Side-chain substitutions in a minibinder against a DUF3052 domain-containing protein

The target is a DUF3052 domain-containing protein from a Vulcanimicrobiota bacterium: MKRGFRVAVIGGPRDFRRVLGALPSSARLTSRLTTAMAMIIAFAPRASALERSFARWKRALAMNGSLWICWPKRTSANASDIDENAVRRCALAHGLVDVKVCAIDATWSGLKCVYRLADRT

The starting minibinder has this sequence: MKLKEELEELLFFNALGLEMEPFEFIFDEEEEKKEFKLYKRILKKGGYKFVKKFKSPNNRPGYSSLKFKRVKKFNKKEIKEEIKKL

Modelled complex:
Amino acid sequence: MKRGFRVAVIGGPRDFRRVLGALPSSARLTSRLTTAMAMIIAFAPRASALERSFARWKRALAMNGSLWICWPKRTSANASDIDENAVRRCALAHGLVDVKVCAIDATWSGLKCVYRLADRT
Amino acid sequence: MKLKEELEELLFFNALGLEMEPFEFIFDEEEEKKEFKLYKRILKKGGYKFVKKFKSPNNRPGYSSLKFKRVKKFNKKEIKEEIKKL
Repeated sequence: MKRGFRVAVIGGPRDFRRVLGALPSSARLTSRLTTAMAMIIAFAPRASALERSFARWKRALAMNGSLWICWPKRTSANASDIDENAVRRCALAHGLVDVKVCAIDATWSGLKCVYRLADRT
Repeated sequence: MKLKEELEELLFFNALGLEMEPFEFIFDEEEEKKEFKLYKRILKKGGYKFVKKFKSPNNRPGYSSLKFKRVKKFNKKEIKEEIKKL
């Protein structure tokens, strides 16, 4: 897991990429989804973006992987129709469960979604 | 809760320059209660303070949410040392 730890970063602000050089050499960052991703950090600026993309994100996720859904904070320059409850409802409807929520940075909040233990093969 | 995995994730996000605050963790009360006490102690060494616990906050009976706030600069050295003990 440590060596070749694959993280997909999908969407999001361009300045998010400036931190790539600070990563441990064992981490591999990509902007493209492949299979069995260990971590996916996906930015959903609106509910429609979340709804259109969630199934694709889940399909790319390893059974022991983490899907972080990020959405704009209410206190940023944000009038979006997406919030924590909308993200949670979408994840639950697709068979994942949320296990962590936090501010990602000054602009974005994130919800960590994983497969239920009982659903892992 | 996989305590080691949670701490490694915290180190990873900090390496990205993301401070993860406010920080809220959702856990199964029956299965993870003992791990919570250890997690709270380790996070304190890393610069976080336990703020509050919420019951059934996510329409999931039997689960609780733990809220933490960073009160000091993140101390990755302490977190790495605690990971070695796990």

All structures here are computed, and every effect on binding is a prediction that has not been measured.

The first mutant, Glu9Leu, is predicted to bind far more weakly than the starting design. From the binder's first helix, Glu9 forms salt bridges with target Lys100 and Lys112, hydrogen bonds to Trp68 and lies against Met39. Leucine can supply none of those polar interactions, which probably explains the loss, although the mutant cannot be placed reliably enough to inspect its contacts. The starting design remains the parent sequence.

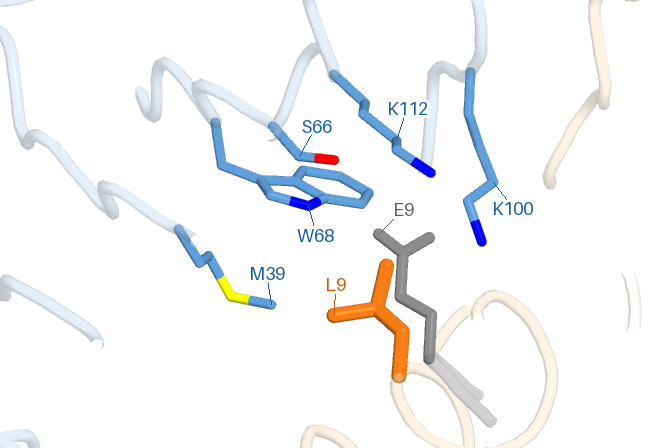
Binder Glu9Leu is shown with the old side chain in gray, the new one in orange, and target Met39, Trp68, Lys100 and Lys112 in blue. Each close-up shows one of several predicted models, with close polar atoms joined by dashes; the text follows the consensus of the predictions, so the two can differ.

Phe23Trp, in the binder's first strand, is predicted to weaken binding. The phenylalanine rests against target Lys100 and Cys102, whereas tryptophan keeps only Lys100, and neighboring binder Pro22 loses its backbone hydrogen bond to target Ala103. The larger ring may disturb the pairing of the two backbones, and it is not kept.

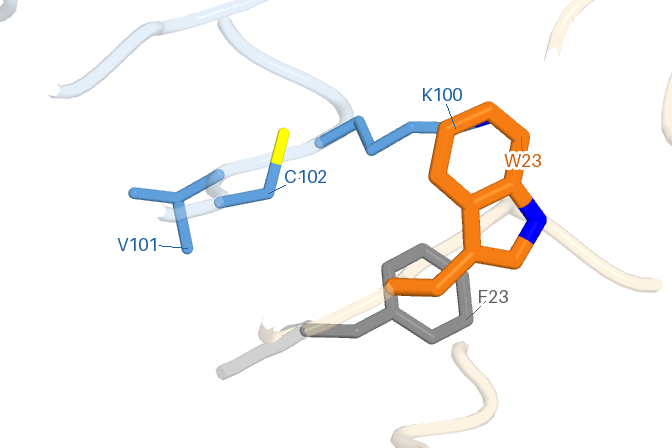
Binder Phe23Trp is shown beside target Lys100, Val101 and Cys102.

Glu6Asn + Met20Phe + Glu24Ile ranks lower than the parent sequence. At binder position 6, salt bridges to target Lys100 and Lys112 give way to a hydrogen bond with Lys100. In the loop after the helix, Phe20 meets target Trp68 and Cys102 as methionine did. In the strand, position 24 loses its hold on target Val101, backbone hydrogen bond included, and Pro22 loses its bond to target Ala103. Weaker charge pairing and a loosened strand are both plausible causes, but this mutant cannot separate them.

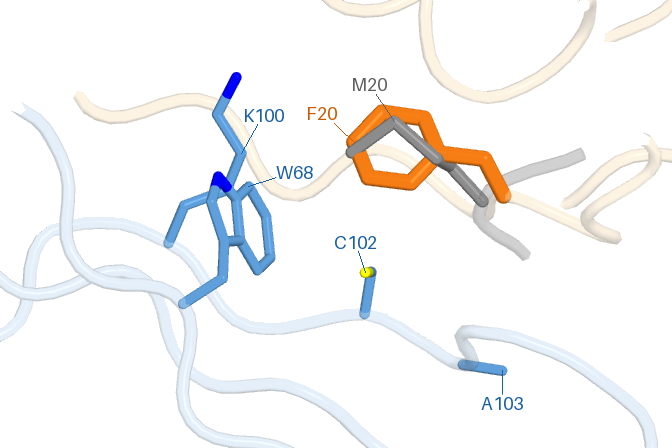
Binder Met20Phe appears with target Trp68, Lys100, Cys102 and Ala103.

With Glu9Tyr, the design is predicted to bind far worse, and no dependable bound arrangement emerges. Tyrosine can form a hydrogen bond, but it is bulky and neutral. Taken with the leucine result, this suggests that the site beside target Lys100, Lys112 and Trp68 needs a carboxylate.

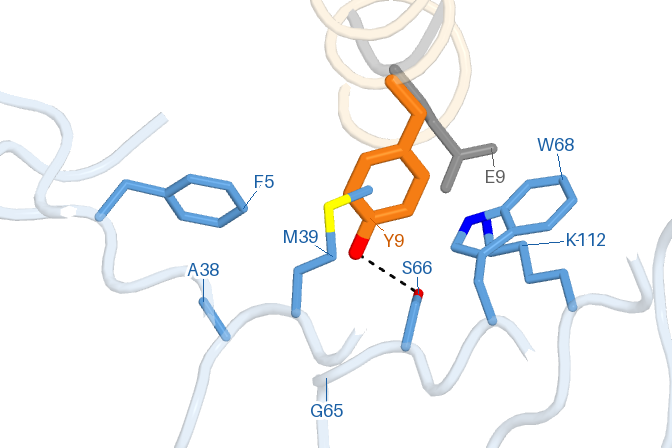
Binder Glu9Tyr is shown among target residues including Met39, Ser66, Trp68 and Lys112.

Phe12Trp leaves predicted binding about the same. At this helix position either ring lies against target Leu23 and Met39. Tryptophan also reaches target Met1, while binder Pro22 loses its backbone bond to target Ala103. The hydrophobic patch seems to have room for a larger aromatic without rewarding it, and Phe12 stays.

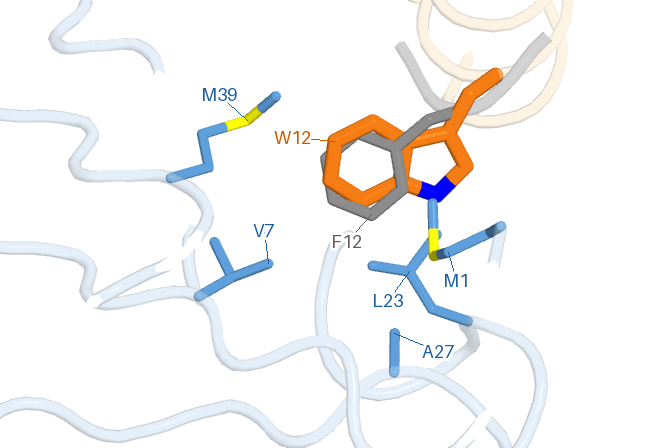
Binder Phe12Trp is drawn with target Met1, Val7, Leu23, Ala27 and Met39.

One residue along the helix, Phe13Tyr is predicted to bind more weakly. Tyrosine preserves the contacts with target Met39 and Trp68 and even adds a hydrogen bond to Trp68, though binder Glu24 no longer rests against target Val101. Burying a hydroxyl among nonpolar side chains may cost more in lost hydration than the new bond repays.

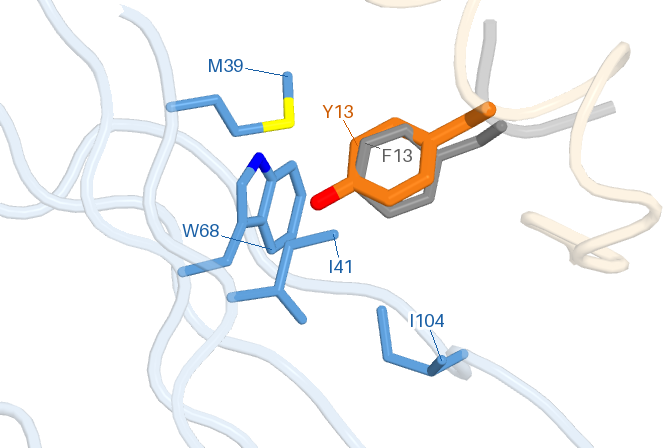
Binder Phe13Tyr is shown with target Met39, Ile41, Trp68 and Ile104.

Ser56Arg is predicted to strengthen binding, and this mutant becomes the parent sequence. The serine, in a binder loop, has no consistent contact with the target, while arginine just grazes target Glu84. Attraction between the opposite charges is a reasonable guess, but so marginal a contact does not fully explain the gain.

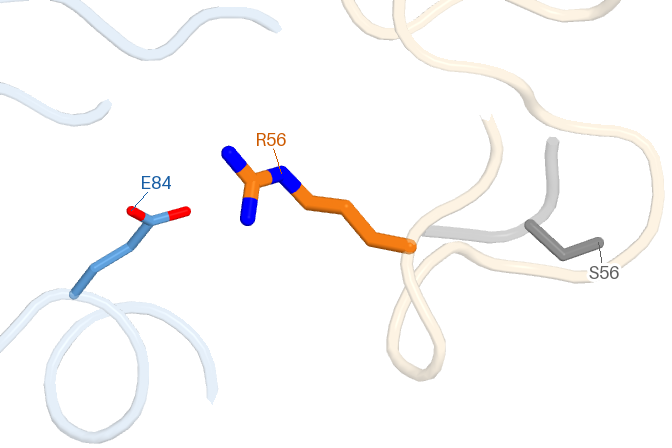
Binder Ser56Arg is shown near target Glu84, with the old binder superimposed on the new pose.

Leu16Phe + Phe25Thr + Asn58Trp ranks about level with the new parent sequence and is not carried forward. At binder helix position 16, phenylalanine keeps target Val19, Leu20 and Leu23 and adds Leu29. In the strand, Thr25 stays against target Lys100 and hydrogen bonds to the backbone of Val99. In the loop, Trp58 still leans on target Arg88 but lacks the asparagine's hydrogen bond to Asn85. Gains and losses may cancel, or each substitution may matter little.

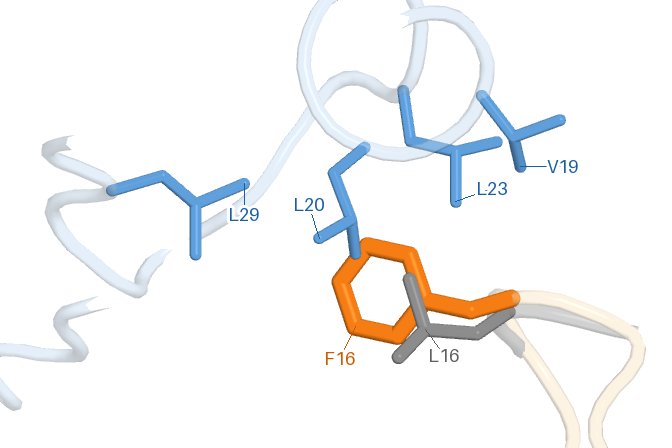
Binder Leu16Phe appears with target Val19, Leu20, Leu23 and Leu29.

The Glu21Asp mutant is predicted to bind more tightly and takes over as the parent sequence. In the binder's strand, Glu21 only brushes target Ala103, whereas Asp21 forms a backbone hydrogen bond with it. Further backbone bonds appear from binder Glu19 to target Ile104 and from binder Met20 to target Ala103. Some contacts lapse, including the salt bridge from binder Glu6 to target Lys112. Since the charge is unchanged, the likely benefit is that the shorter side chain lets the backbones pair over a longer stretch.

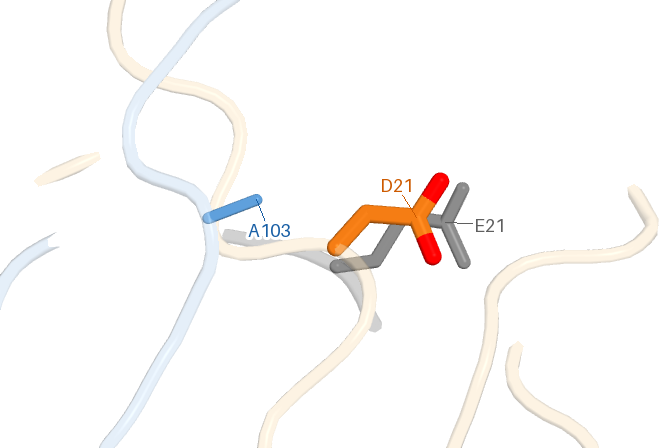
Binder Glu21Asp is shown next to target Ala103.

Phe13Val is predicted to bind worse. In the parent sequence, the ring spans target Met39, Ile41, Trp68 and Ile104, but valine reaches only Met39. Binder Glu9 also loses its contact and hydrogen bond with target Trp68, bonding to Ser66 instead. Valine is probably too short to fill this hydrophobic site, and its branching is less favorable in a helix.

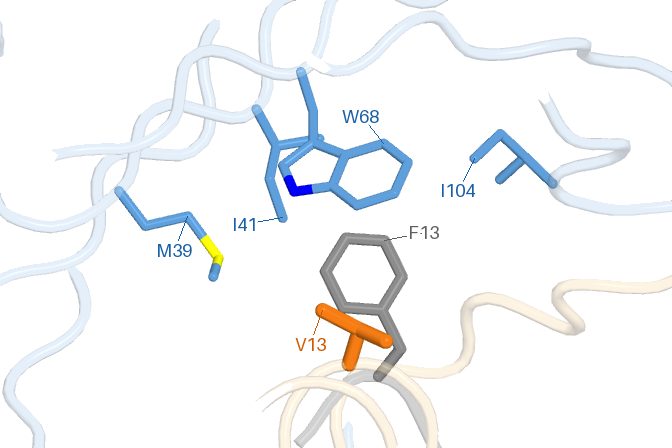
Binder Phe13Val is drawn with target Met39, Ile41, Trp68 and Ile104.

Glu6Asp + Asp21Ile + Pro22Ser ranks higher, and all three substitutions enter the parent sequence. Binder Asp6 pairs with both target Lys100 and Lys112, where the glutamate had retained only Lys100. Binder Ile21 keeps the backbone bond to target Ala103 and lays its side chain against Ala103 and Asp105. Binder Ser22 bonds to the target's Ala103 backbone as proline did, and binder Met20 gains a backbone bond to target Ile104 while leaving Trp68. Isoleucine and serine generally suit a strand better than aspartate and proline, so both strand geometry and the recovered salt bridge could contribute, though the gain belongs to the set.

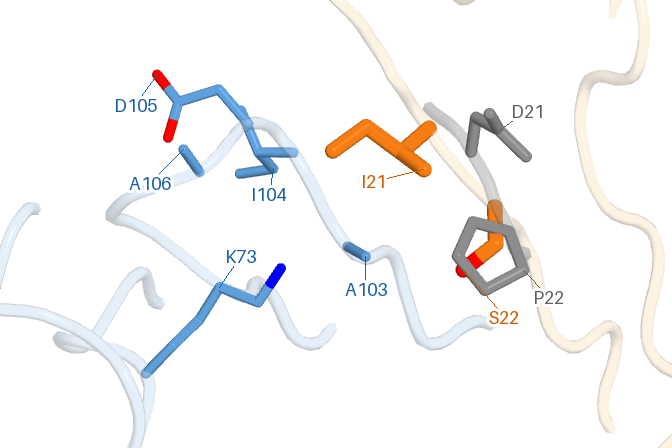
Binder Asp21Ile + Pro22Ser is shown with target Lys73, Ala103, Ile104, Asp105 and Ala106.

Phe12Ile + Ala15Met + Leu16His, all in the first helix, is predicted to weaken binding greatly. Binder Phe12 covers target Val7, Leu23 and Met39, while isoleucine meets only Met1. Methionine at binder position 15 loses even the alanine's glancing contacts with target Val19, Ala22 and Leu23. Binder Leu16 touches the target's Phe16, but the more polar histidine sits against target Leu23 instead. The helix appears to lose much of its hydrophobic fit, although no single substitution can be blamed.

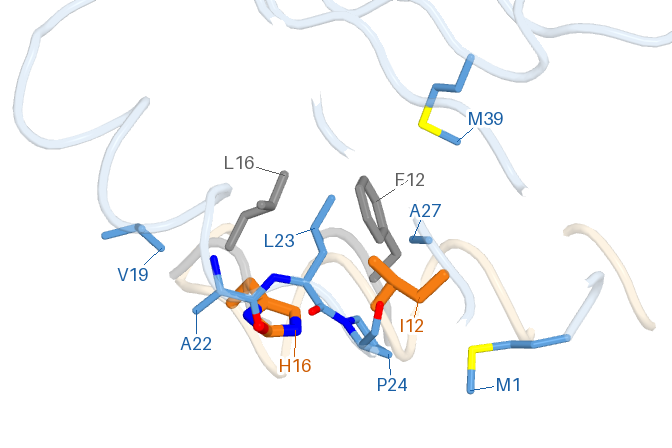
Binder Phe12Ile + Leu16His appears with target residues including Met1, Val19, Leu23 and Met39.

Glu24Phe ranks far lower than the parent sequence. Binder Glu24 lies against target Val101 and shares a backbone hydrogen bond with it, despite being near the like charge of target Glu84. Phenylalanine spreads along target Asp98 to Val101, but its backbone bond moves to Val99 and the binder shifts on the target. Binder Asp6 loses target Lys112, binder Phe13 loses target Met39, and binder Leu16 loses target Phe16. The ring seems to gain its local contacts at the expense of strand alignment and the seating of the helix.

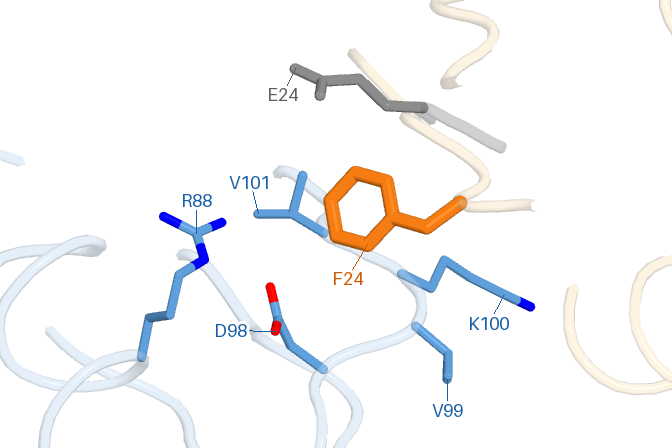
Binder Glu24Phe is shown with target Arg88 and Asp98 to Val101, with the old binder superimposed on the new pose.

Glu24Ile on its own is predicted to bind about as well as the parent sequence, so Glu24 stays. Isoleucine preserves both the backbone bond and the side-chain contact with target Val101. Elsewhere, binder Arg56 replaces binder Arg60 in a salt bridge with target Asp98. Removing the charge near target Glu84 brings no net gain, which suggests that strand alignment matters more here. It also hints that isoleucine was not solely responsible in the earlier triple mutant, although the surrounding sequence has since changed.

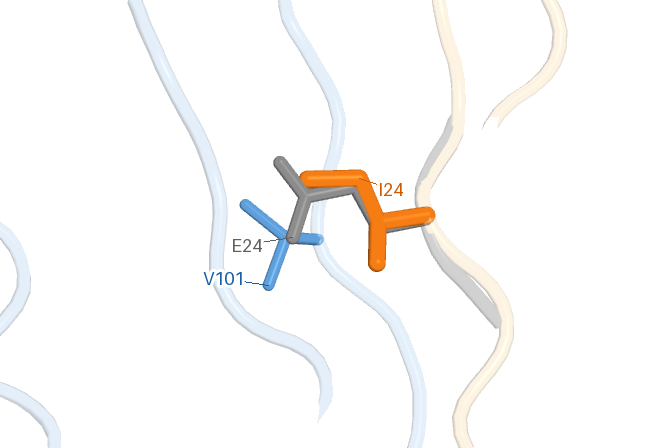
Binder Glu24Ile is drawn beside target Val101.

Ile21Glu is predicted to bind more weakly. Locally the glutamate looks attractive, keeping the contacts with target Ala103 and Asp105 while adding a salt bridge to Lys73 and hydrogen bonds to the backbone of Ile104 and Ala106. However, binder Asp6 loses target Lys112, binder Glu9 loses target Met39, and binder Glu19 loses target Asp105. The local contacts do not explain the result, and these losses elsewhere may outweigh them. Glutamate has now ranked below both aspartate and isoleucine at this position.

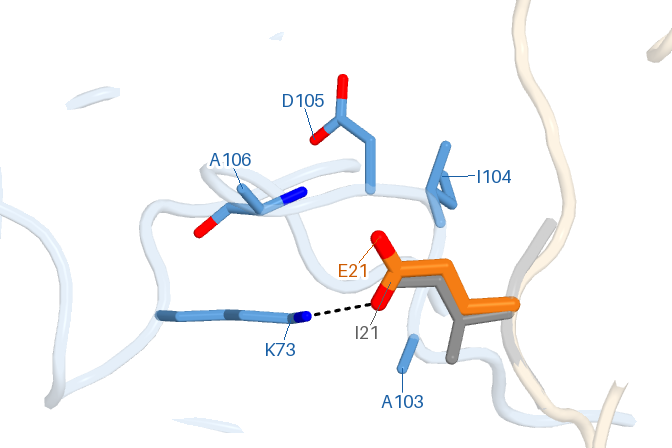
Binder Ile21Glu is shown with target Lys73, Ala103, Ile104, Asp105 and Ala106.

Phe13Met makes little difference to predicted binding and is not adopted. Methionine gives up target Met39 but holds Ile41 and Trp68, and binder Met20 regains its contact with target Trp68. Set beside the tyrosine and valine results, this suggests that position 13 needs nonpolar character and reach more than an aromatic ring.

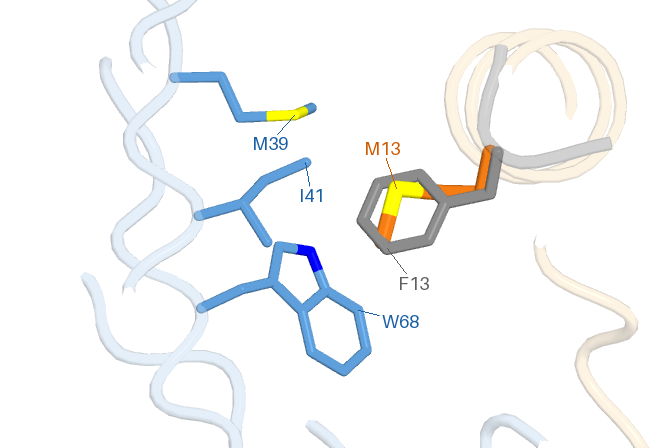
Binder Phe13Met appears with target Met39, Ile41 and Trp68.

The best design carries Glu6Asp + Glu21Ile + Pro22Ser + Ser56Arg relative to the start. It is predicted to bind far better than the starting design, and its interface is modeled with confidence.

Its sequence is: MKLKEDLEELLFFNALGLEMISFEFIFDEEEEKKEFKLYKRILKKGGYKFVKKFKRPNNRPGYSSLKFKRVKKFNKKEIKEEIKKL

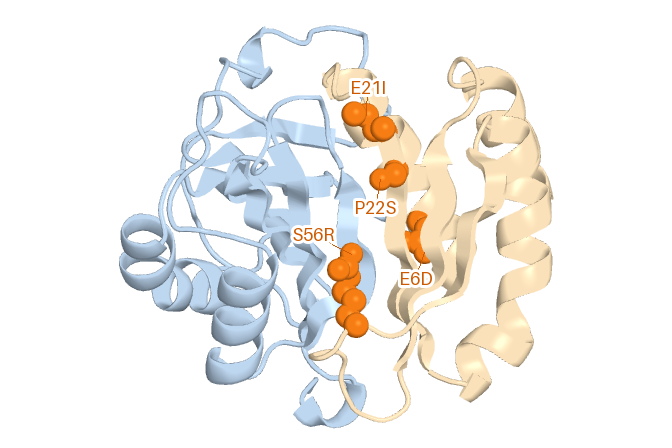
The whole final complex is shown with the target in pale blue, the binder in pale orange, and side chains that differ from the start as orange spheres.

Against this target, the predictions favor a helix that combines acidic and hydrophobic side chains. Binder Glu9, supported by an acid at position 6, engages target Lys100 and Lys112, and both neutral replacements tried at position 9 fare very poorly. Position 12 accepts phenylalanine or tryptophan against target Leu23 and Met39. Position 13 favors phenylalanine or methionine against target Ile41 and Trp68, over a short or hydroxyl-bearing side chain. Binder Leu16 and Leu18 complete this nonpolar face against the target's Phe16.

The predictions also favor backbone pairing between binder residues 19 to 26 and target Val99 to Ile104, best achieved with Ile21 and Ser22, with phenylalanine at 23 and either glutamate or isoleucine at 24. In the later loop, arginine is preferred to serine at 56. In the final model it forms a salt bridge with target Glu84, while binder Asn58 bonds to target Asn85 and Arg88, and binder Arg60 pairs with target Asp98. The changes to avoid are removing the charge at 9, eroding the helix's hydrophobic face, placing glutamate at 21, and putting tryptophan at 23 or phenylalanine at 24. Extra contacts at one residue are a poor guide to predicted binding when the helix or strand loses its hold elsewhere.